A phenylalanine projects from a helix of the target, the PTS lactose/cellobiose transporter subunit IIA, amid a patch of leucines and further aromatic rings edged by charged side chains. A 94-residue minibinder faces this site. Every structure and binding outcome here comes from computation, and none from experiment.

Target sequence: MEELEDSVVIQTALKIILAAGDARTKANEALDALADRNYSSAHELIGLARQHILKAHEAQTGIIQAEAAGEHFEPCLMFNHAQDTLMTIMSEVNFAERLIGLFEAFFNDGKIHEVK

Starting binder sequence: SDVEVEVEEEEQEGPIRVKARAVIAESGEVEIVADVVDEETGEEATVELEFEYEINPKQFLYLAARMKHYLRIIIKVLINAVKDEGSRDPLKNR

Here is the predicted structure of the unmutated complex.
């Protein structure tokens, strides 16, 4: 009877991987817009990427909280891969957003200053 | 004392040459310096970016491995900025 709970973990892992992939696609589109100096479009695309990240993060948190509350899940390599993928994509989106903001400030204010 | 990774990219498109260098520290500090030269107008600029980035060792390795990609984007932004502002001297106040 544990197959249903294991299936939930596998299905959650797949949901995380797909949403993280969608976020990466949007982040890459945002960087392309940055390269064309289209800051409005770049910011919109980052926003879409973050919506996908939020969905993935909520799914991950749901499993972690259920396990902490006493639900038993078998070890799942696909879920571990999903968590690693999400962590990587979150970092990529954060860096892309930082770059977009810095270059927008630079070209609107006429220069880029040290960022702390 | 900290482990650091240094990455460099250079591109030239016509008279516009950009060389960008990044230093990524294991502590999460990232420093990027890009030198821009428009050989047609003689204009030059240096762009300096400094980040403090809270990362773990795995994220440090991923950031370092991807930094060449980010440098190429930065170079493209700067080349396109010079091309877009060619008659207006986009490097004037930089």
């Amino acid at each position: 009877m544990e197959e249903l709970e294991d299936s939930v973990v596998i299905q959650t892992a797949l949901k995380i991987i797909l949403a993280a992939g969608d976020a990466r696609t949007k982040a890459n589109e945002a960087l392309d817009a940055l390269a064309d100096r289209n800051y409005s479009s770049a910011h919109e695309l980052i926003g879409l990427a973050r919506q996908h990240i939020l969905k993935a993060h909520e799914a991950q948190t749901g499993i972690i909280q259920a396990e902490a509350a006493g639900e038993h899940f078998e070890p799942c390599l696909m879920f571990n891969h999903a968590q690693d993928t999400l962590m990587t994509i979150m970092s990529e989106v954060n860096f892309a957003e930082r770059l977009i903001g810095l270059f927008e400030a630079f070209f609107n204010d006429g220069k880029i200053h040290e960022v702390k | 004392s900290d482990v650091e990774v240094e990455v460099e990219e250079e591109e030239q498109e016509g008279p516009i040459r950009v060389k960008a260098r990044a230093v990524i520290a294991e502590s999460g500090e990232v420093e990027i310096v890009a030198d821009v030269v428009d050989e047609e107008t003689g204009e030059e600029a240096t762009v300096e970016l400094e980040f403090e980035y809270e990362i773990n060792p795995k994220q440090f390795l991923y950031l370092a491995a991807r930094m060449k990609h980010y440098l190429r984007i930065i170079i493209k932004v700067l080349i396109n900025a010079v091309k877009d502002e060619g008659s207006r001297d986009p490097l004037k106040n930089r």

That phenylalanine is the target's Phe95, and the binder's Tyr53, Leu63, Met67 and Tyr70 start out against it. Each mutant edits the working design, meaning the best binder so far.

Is it worth giving the binder tyrosine in place of Ile74?

Prediction: Probably not; binding is expected to fall sharply. On the binder's helix, Ile74 rests against the target's Leu99 and Phe103. With tyrosine, no reliable binding arrangement emerges, perhaps because a large ring with a polar tip cannot fit that nonpolar space.

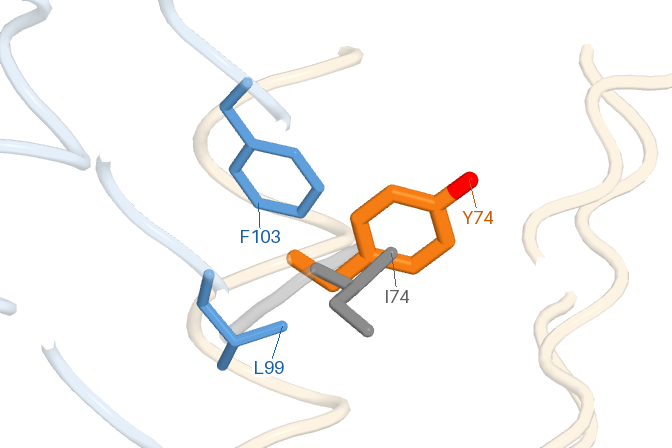
Tyrosine in place of Ile74, with the old side chain gray, the new one orange and the target's Leu99 and Phe103 blue. Dashes in these pictures mark polar contacts in a single prediction; the text goes by what most predictions agree on, which may be fewer bonds.

Would skipping histidine in place of Glu50 mean missing a better binder?

Prediction: Yes, modelled binding improves, and His50 joins the working design. On the fourth strand, Glu50 has no lasting contact, and histidine only grazes the target's Lys116. Elsewhere, binder Gln59 gains target Ser91, while binder Leu49 loses target Leu102. These small shifts do not clearly explain the gain.

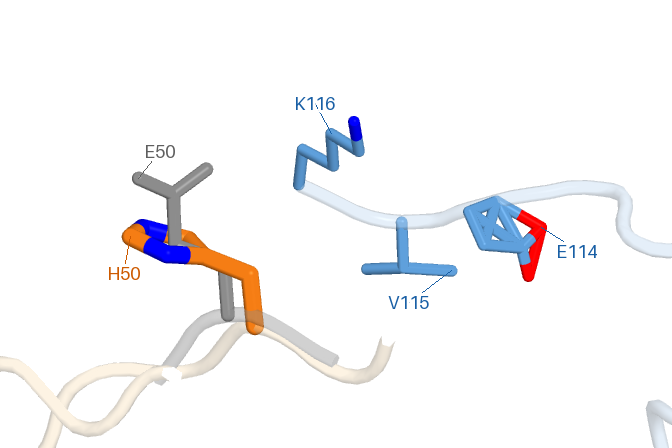
Histidine in place of Glu50, with the target's Glu114, Val115 and Lys116.

Is histidine in place of Ile32, together with tyrosine in place of Arg66, deleterious to binding?

Prediction: Yes, computed binding declines. On the third strand, His32 meets the target's Phe95 more fully than isoleucine does. On the helix, however, Tyr66 gives up arginine's salt bridge to target Glu92 and merely brushes target Asn28. The lost charge pair is a plausible cause, though neither edit is tested alone.

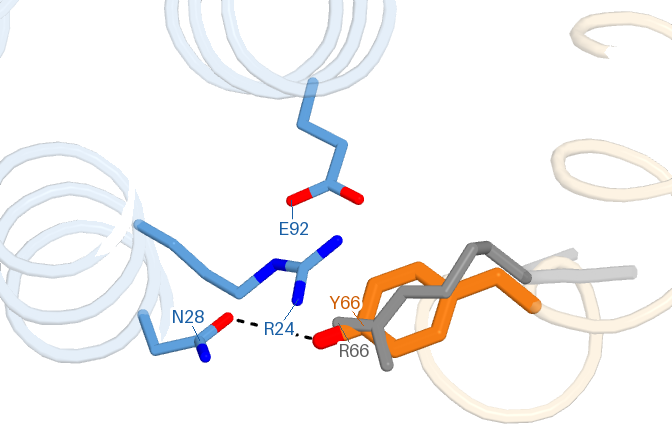
Tyrosine in place of Arg66, with the target's Arg24, Asn28 and Glu92.

Are arginine in place of Leu49 and aspartate in place of Tyr70 worthwhile as a pair?

Prediction: Probably not; a steep loss of binding is predicted. Strand residue Leu49 lies against the target's Phe103, and helix residue Tyr70 against its Leu31 and Phe95. The mutant cannot be placed with confidence, possibly because burying charges against these greasy side chains is costly.

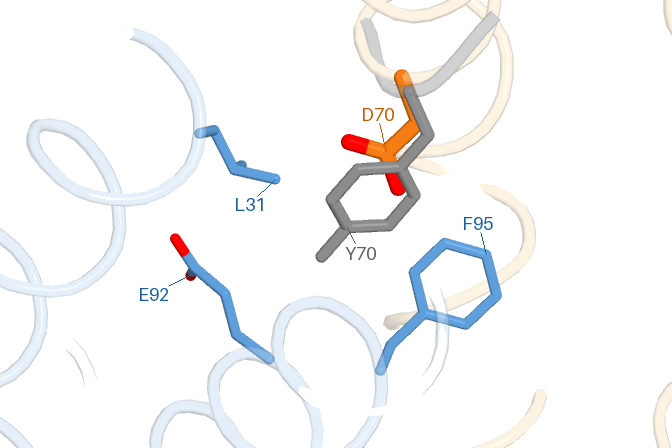
Aspartate in place of Tyr70, overlaid on the working design's pose, with the target's Leu31, Glu92 and Phe95.

If phenylalanine in place of Ile73 is left off the panel, is a better binder lost?

Prediction: No, modelled binding is far weaker. Ile73 reaches from the helix to the target's Leu31, Leu34 and Ala35, whereas the mutant finds no convincing fit. Both side chains are hydrophobic, so the ring's size or shape is the likelier trouble.

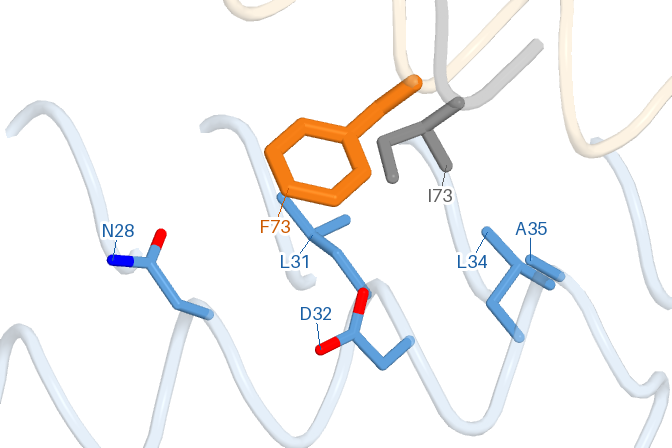
Phenylalanine in place of Ile73, with the target's Leu31, Leu34 and Ala35.

Does arginine in place of Lys58, combined with lysine in place of Tyr70, harm binding?

Prediction: Yes, the expected harm is large. Early in the helix, Lys58 forms a salt bridge with the target's Asp84, while Tyr70 covers the target's Leu31 and Phe95. The mutant's placement is uncertain. Arginine preserves the charge at 58, so suspicion falls, without proof, on trading the ring at 70 for a charge.

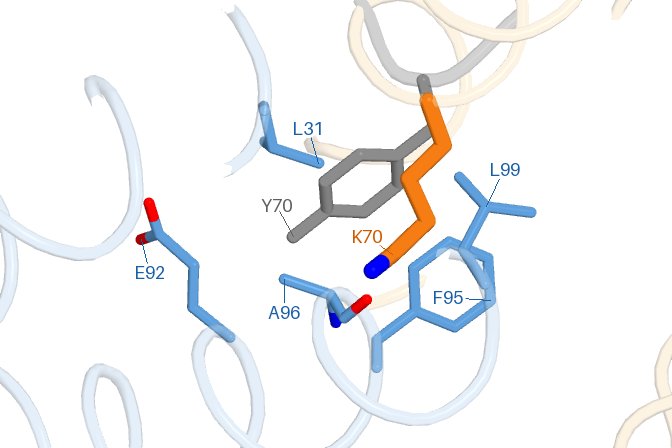
Lysine in place of Tyr70, overlaid on the working design's pose, with the target's Leu31, Phe95 and Leu99.

Is leucine in place of Tyr53 worth making?

Prediction: Probably, yes; a gain in binding is predicted, and Leu53 is carried forward. Either loop residue touches the target's Phe95, but now binder Val30 reaches that ring too. Binder Gln59 gains a hydrogen bond to the backbone of target Met87, and binder Leu63 meets target Ser91. The smaller side chain may let its neighbours settle closer.

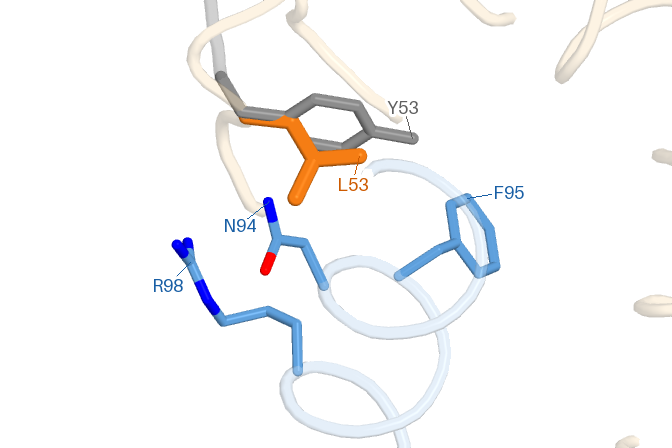
Leucine in place of Tyr53, with the target's Asn94, Phe95 and Arg98.

Would passing over threonine in place of Leu49 plus leucine in place of Gln59 forfeit a better binder?

Prediction: No, computed binding drops steeply. Leu49 contacts the target's Phe103, and helix residue Gln59 its Met87 and Ser91, but the mutant yields no trustworthy complex. Threonine offers less nonpolar surface, and leucine cannot make glutamine's hydrogen bond; either could be responsible.

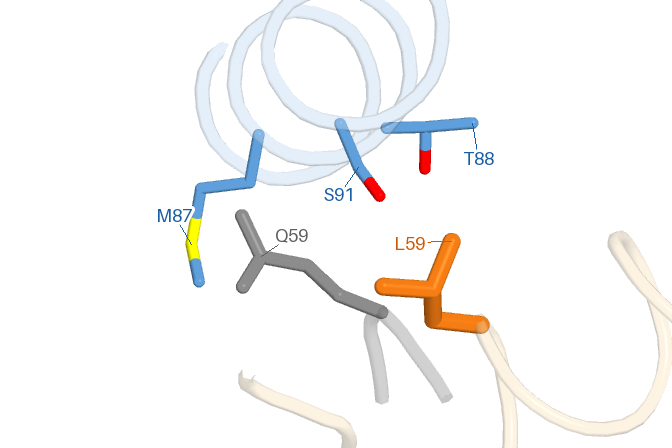
Leucine in place of Gln59, with the target's Met87, Thr88 and Ser91.

Is alanine in place of Ile74 detrimental to binding?

Prediction: Yes, weaker binding is expected. Alanine keeps the target's Phe103 but loses its Leu99, and the binder shifts, rearranging its strand contacts. Taken with the tyrosine mutant, this suggests a space suited to a medium-sized hydrophobic side chain.

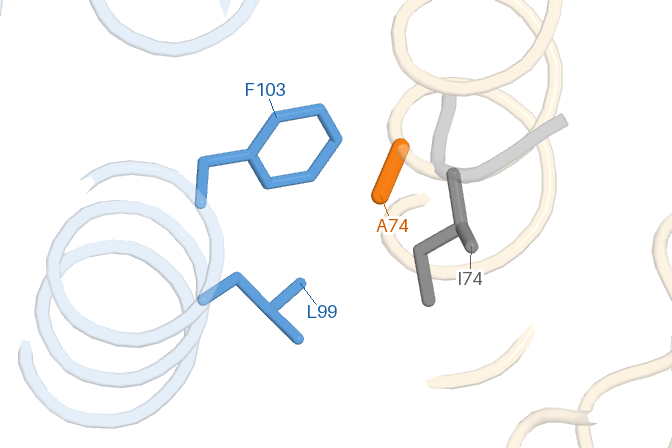
Alanine in place of Ile74, with the target's Leu99 and Phe103.

Does histidine in place of Gln59 pay off?

Prediction: Probably not; binding is predicted to fall. Histidine forms a hydrogen bond with the target's Asp84, but loses the bond to its Met87 backbone and the contact with its Ser91. Binder Leu63 also leaves that serine. Glutamine's flexible amide seems the better match.

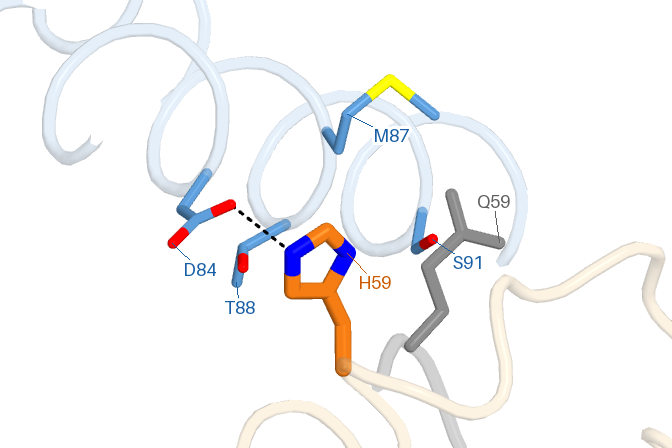
Histidine in place of Gln59, with the target's Asp84, Met87 and Ser91.

Would omitting phenylalanine in place of Val77 mean overlooking a better binder?

Prediction: No, modelled binding declines. Val77, on the helix, nestles among the target's Leu34, Ala35, Phe103 and Phe107. The ring trades target Ala35 for target Arg37 and Tyr39. It reaches farther, but compact valine may fit the hollow more comfortably.

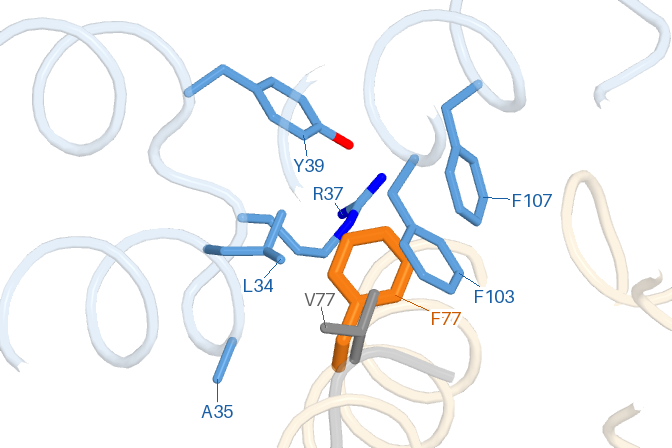
Phenylalanine in place of Val77, with the target's Leu34, Tyr39, Phe103 and Phe107.

Is valine in place of Ile73, along with leucine in place of Ala81, deleterious?

Prediction: Yes, binding is computed to weaken. Both helix positions keep their partners: target Leu31 for position 73, and target Arg37 and Phe107 for position 81. The contacts neither explain the loss nor show which edit causes it.

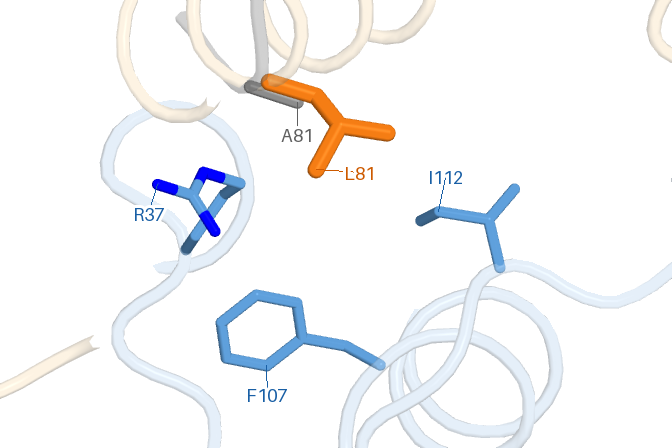
Leucine in place of Ala81, with the target's Arg37, Phe107 and Ile112.

Is it worth combining glutamate in place of Gln59 with leucine in place of Tyr70?

Prediction: Probably not; much weaker binding is expected. Glu59 still touches the target's Met87 but loses the backbone hydrogen bond and target Ser91. Leu70 retains target Phe95 but not target Leu31. Glutamate lacks glutamine's hydrogen bond donor and leucine lacks tyrosine's reach, so both may contribute.

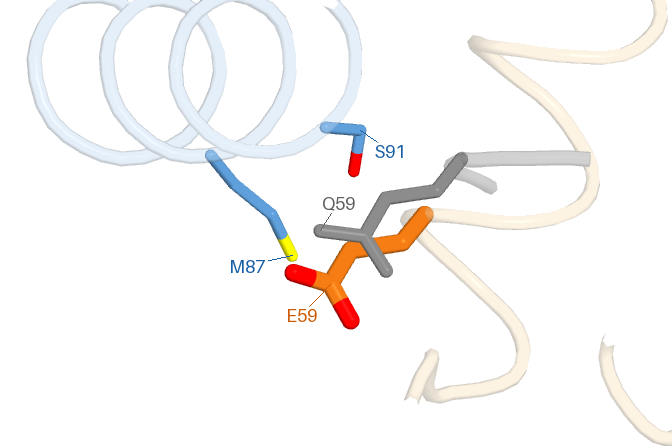
Glutamate in place of Gln59, with the target's Met87 and Ser91.

Would a panel miss a better binder without the mutant bearing glutamate in place of both Arg66 and Asn93?

Prediction: No, predicted binding falls a long way. Position 66 exchanges its salt bridge to target Glu92 for one to target Arg24, formerly a like-charged neighbour. Loop position 93 has no stable contact either way. The Glu92 pairing may be the more valuable, although the added negative charge overall could also matter.

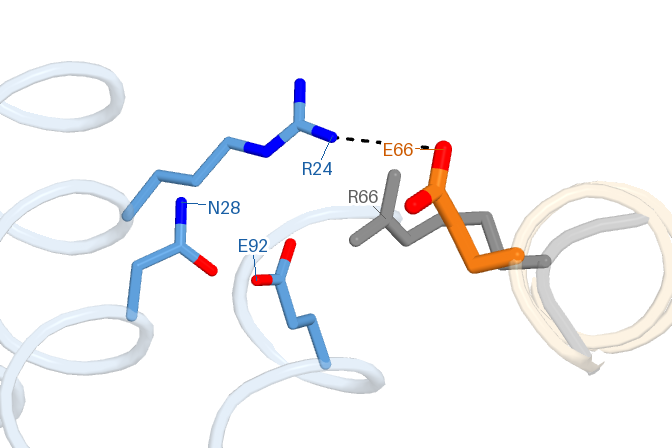
Glutamate in place of Arg66, with the target's Arg24, Asn28 and Glu92.

Does binding suffer with glutamate in place of His50 and tyrosine in place of His69?

Prediction: No, the pair is predicted to be advantageous, and both edits enter the working design. On the helix, His69 only skims the target's Leu31, whereas tyrosine rests on it and forms a hydrogen bond with target Asn28. The restored Glu50 just brushes target Leu102, and binder Leu53 gains target Asn94. Tyrosine's contacts offer a plausible explanation, but its effect is not isolated.

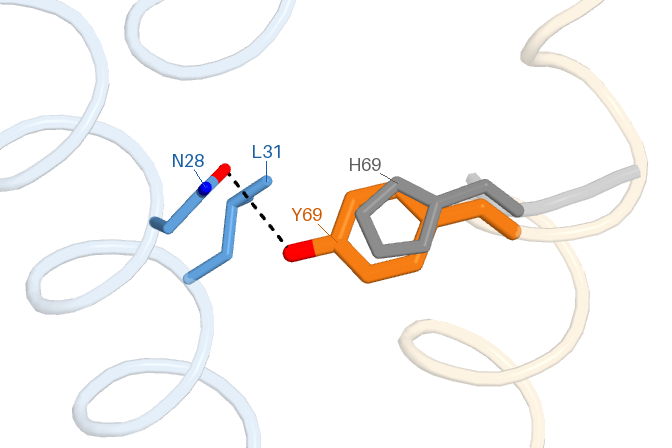
Tyrosine in place of His69, with the target's Asn28 and Leu31.

Is tyrosine in place of Leu53 worthwhile in this new setting?

Prediction: Probably not; modelled binding falls. Tyrosine keeps the target's Phe95 but loses its Asn94, and the binder's Val30, Leu63 and Ile74 part from the target's Phe95, Ser91 and Leu99, respectively. This reversal supports the idea that leucine permits closer seating.

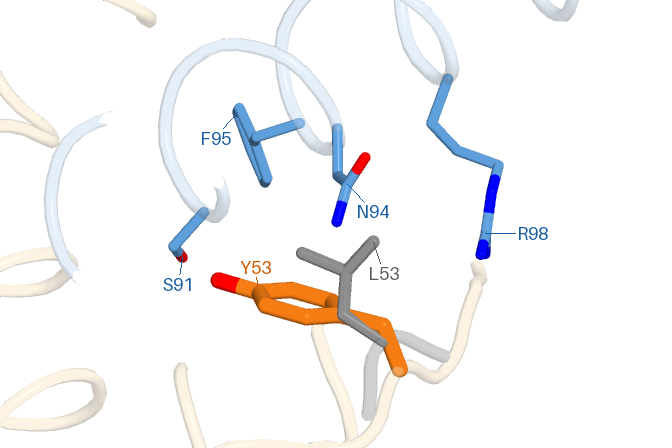
Tyrosine in place of Leu53, with the target's Ser91, Asn94 and Phe95.

Would skipping valine in place of Ala45 cost a better binder?

Prediction: No, it is expected to bind about the same. Neither side chain at this fourth-strand position keeps steady contact with the target, so the extra carbons presumably have little to cover.

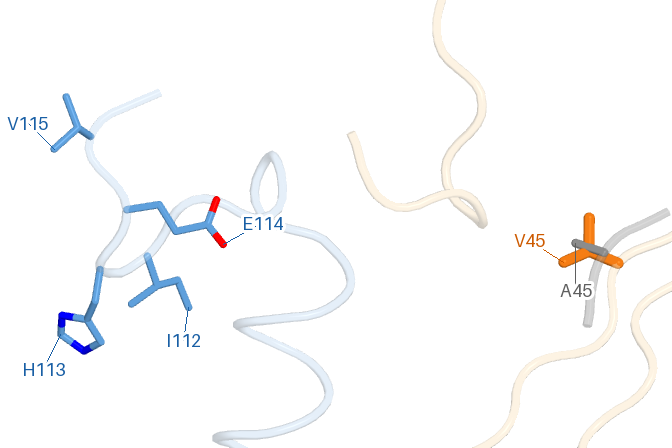
Valine in place of Ala45, with the target's Ile112 through Val115.

Is methionine in place of Leu49 deleterious to binding?

Prediction: No, it is computed to be neutral, and Leu49 stays. Both side chains lie against the target's Leu102 and Phe103, suggesting that a similarly sized hydrophobic residue can do the same job.

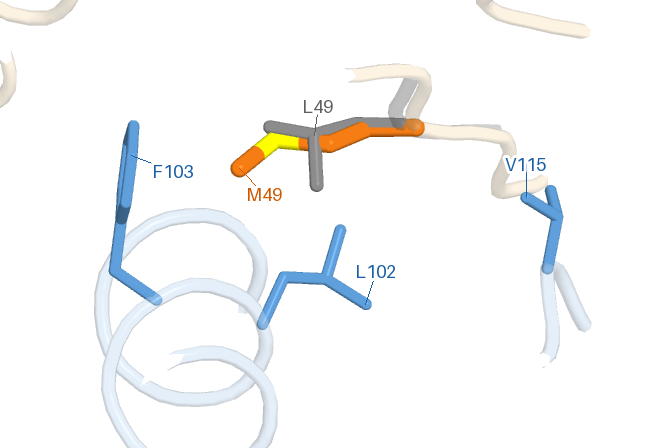
Methionine in place of Leu49, with the target's Leu102, Phe103 and Val115.

Is lysine in place of Ala45 worth having?

Prediction: Not for binding; no real change is expected, and Ala45 stays. Unlike alanine, lysine reaches the target's Val115, and binder Val77 picks up target Phe107, but these additions apparently count for little.

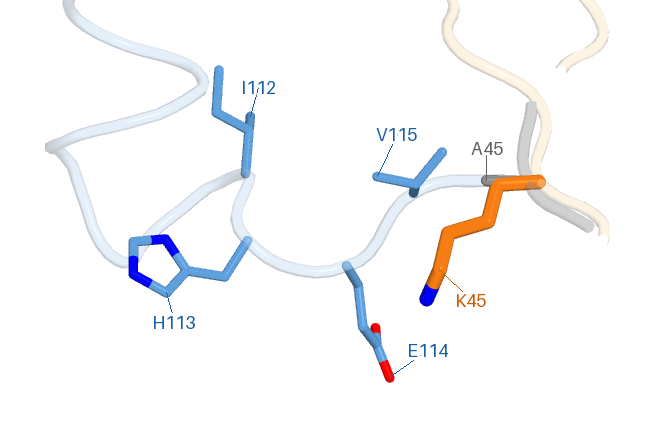
Lysine in place of Ala45, with the target's Ile112 through Val115.

The best design overall carries leucine in place of Tyr53 and tyrosine in place of His69, with position 50 back at glutamate. It is predicted to bind far better than the start, through a confidently modelled interface.

Final binder sequence: SDVEVEVEEEEQEGPIRVKARAVIAESGEVEIVADVVDEETGEEATVELEFELEINPKQFLYLAARMKYYLRIIIKVLINAVKDEGSRDPLKNR

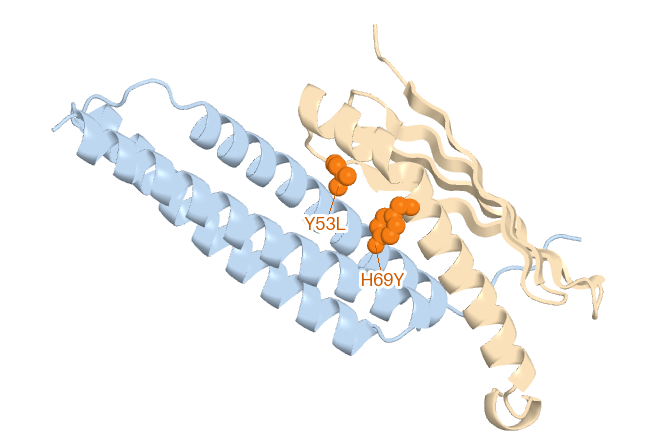
The final complex, with the target pale blue, the binder pale orange and side chains that differ from the start as orange spheres.

For this target, the predictions favor a closely fitted hydrophobic core. The binder's Val30, Phe51, Leu53, Leu63, Met67 and Tyr70 surround the target's Phe95, with leucine preferred to tyrosine at 53. Leucine or methionine at binder position 49 covers the target's Leu102 and Phe103, while the binder's branched Ile73, Ile74 and Val77 meet the target's Leu31, Leu34, Leu99 and Phe103.

Around that core, they favor matched polar partners: binder Gln59 for the target's Met87 backbone and, on the less direct evidence of paired edits, binder Arg66 for target Glu92 and binder Tyr69 for target Asn28. On the binder, they argue against aromatic bulk at 73, 74 or 77 and against shrinking 74 to alanine. More tentatively, they discourage polar residues at 49 and replacing Tyr70 or Arg66. An extra contact at the periphery, as at position 45, brings no predicted gain.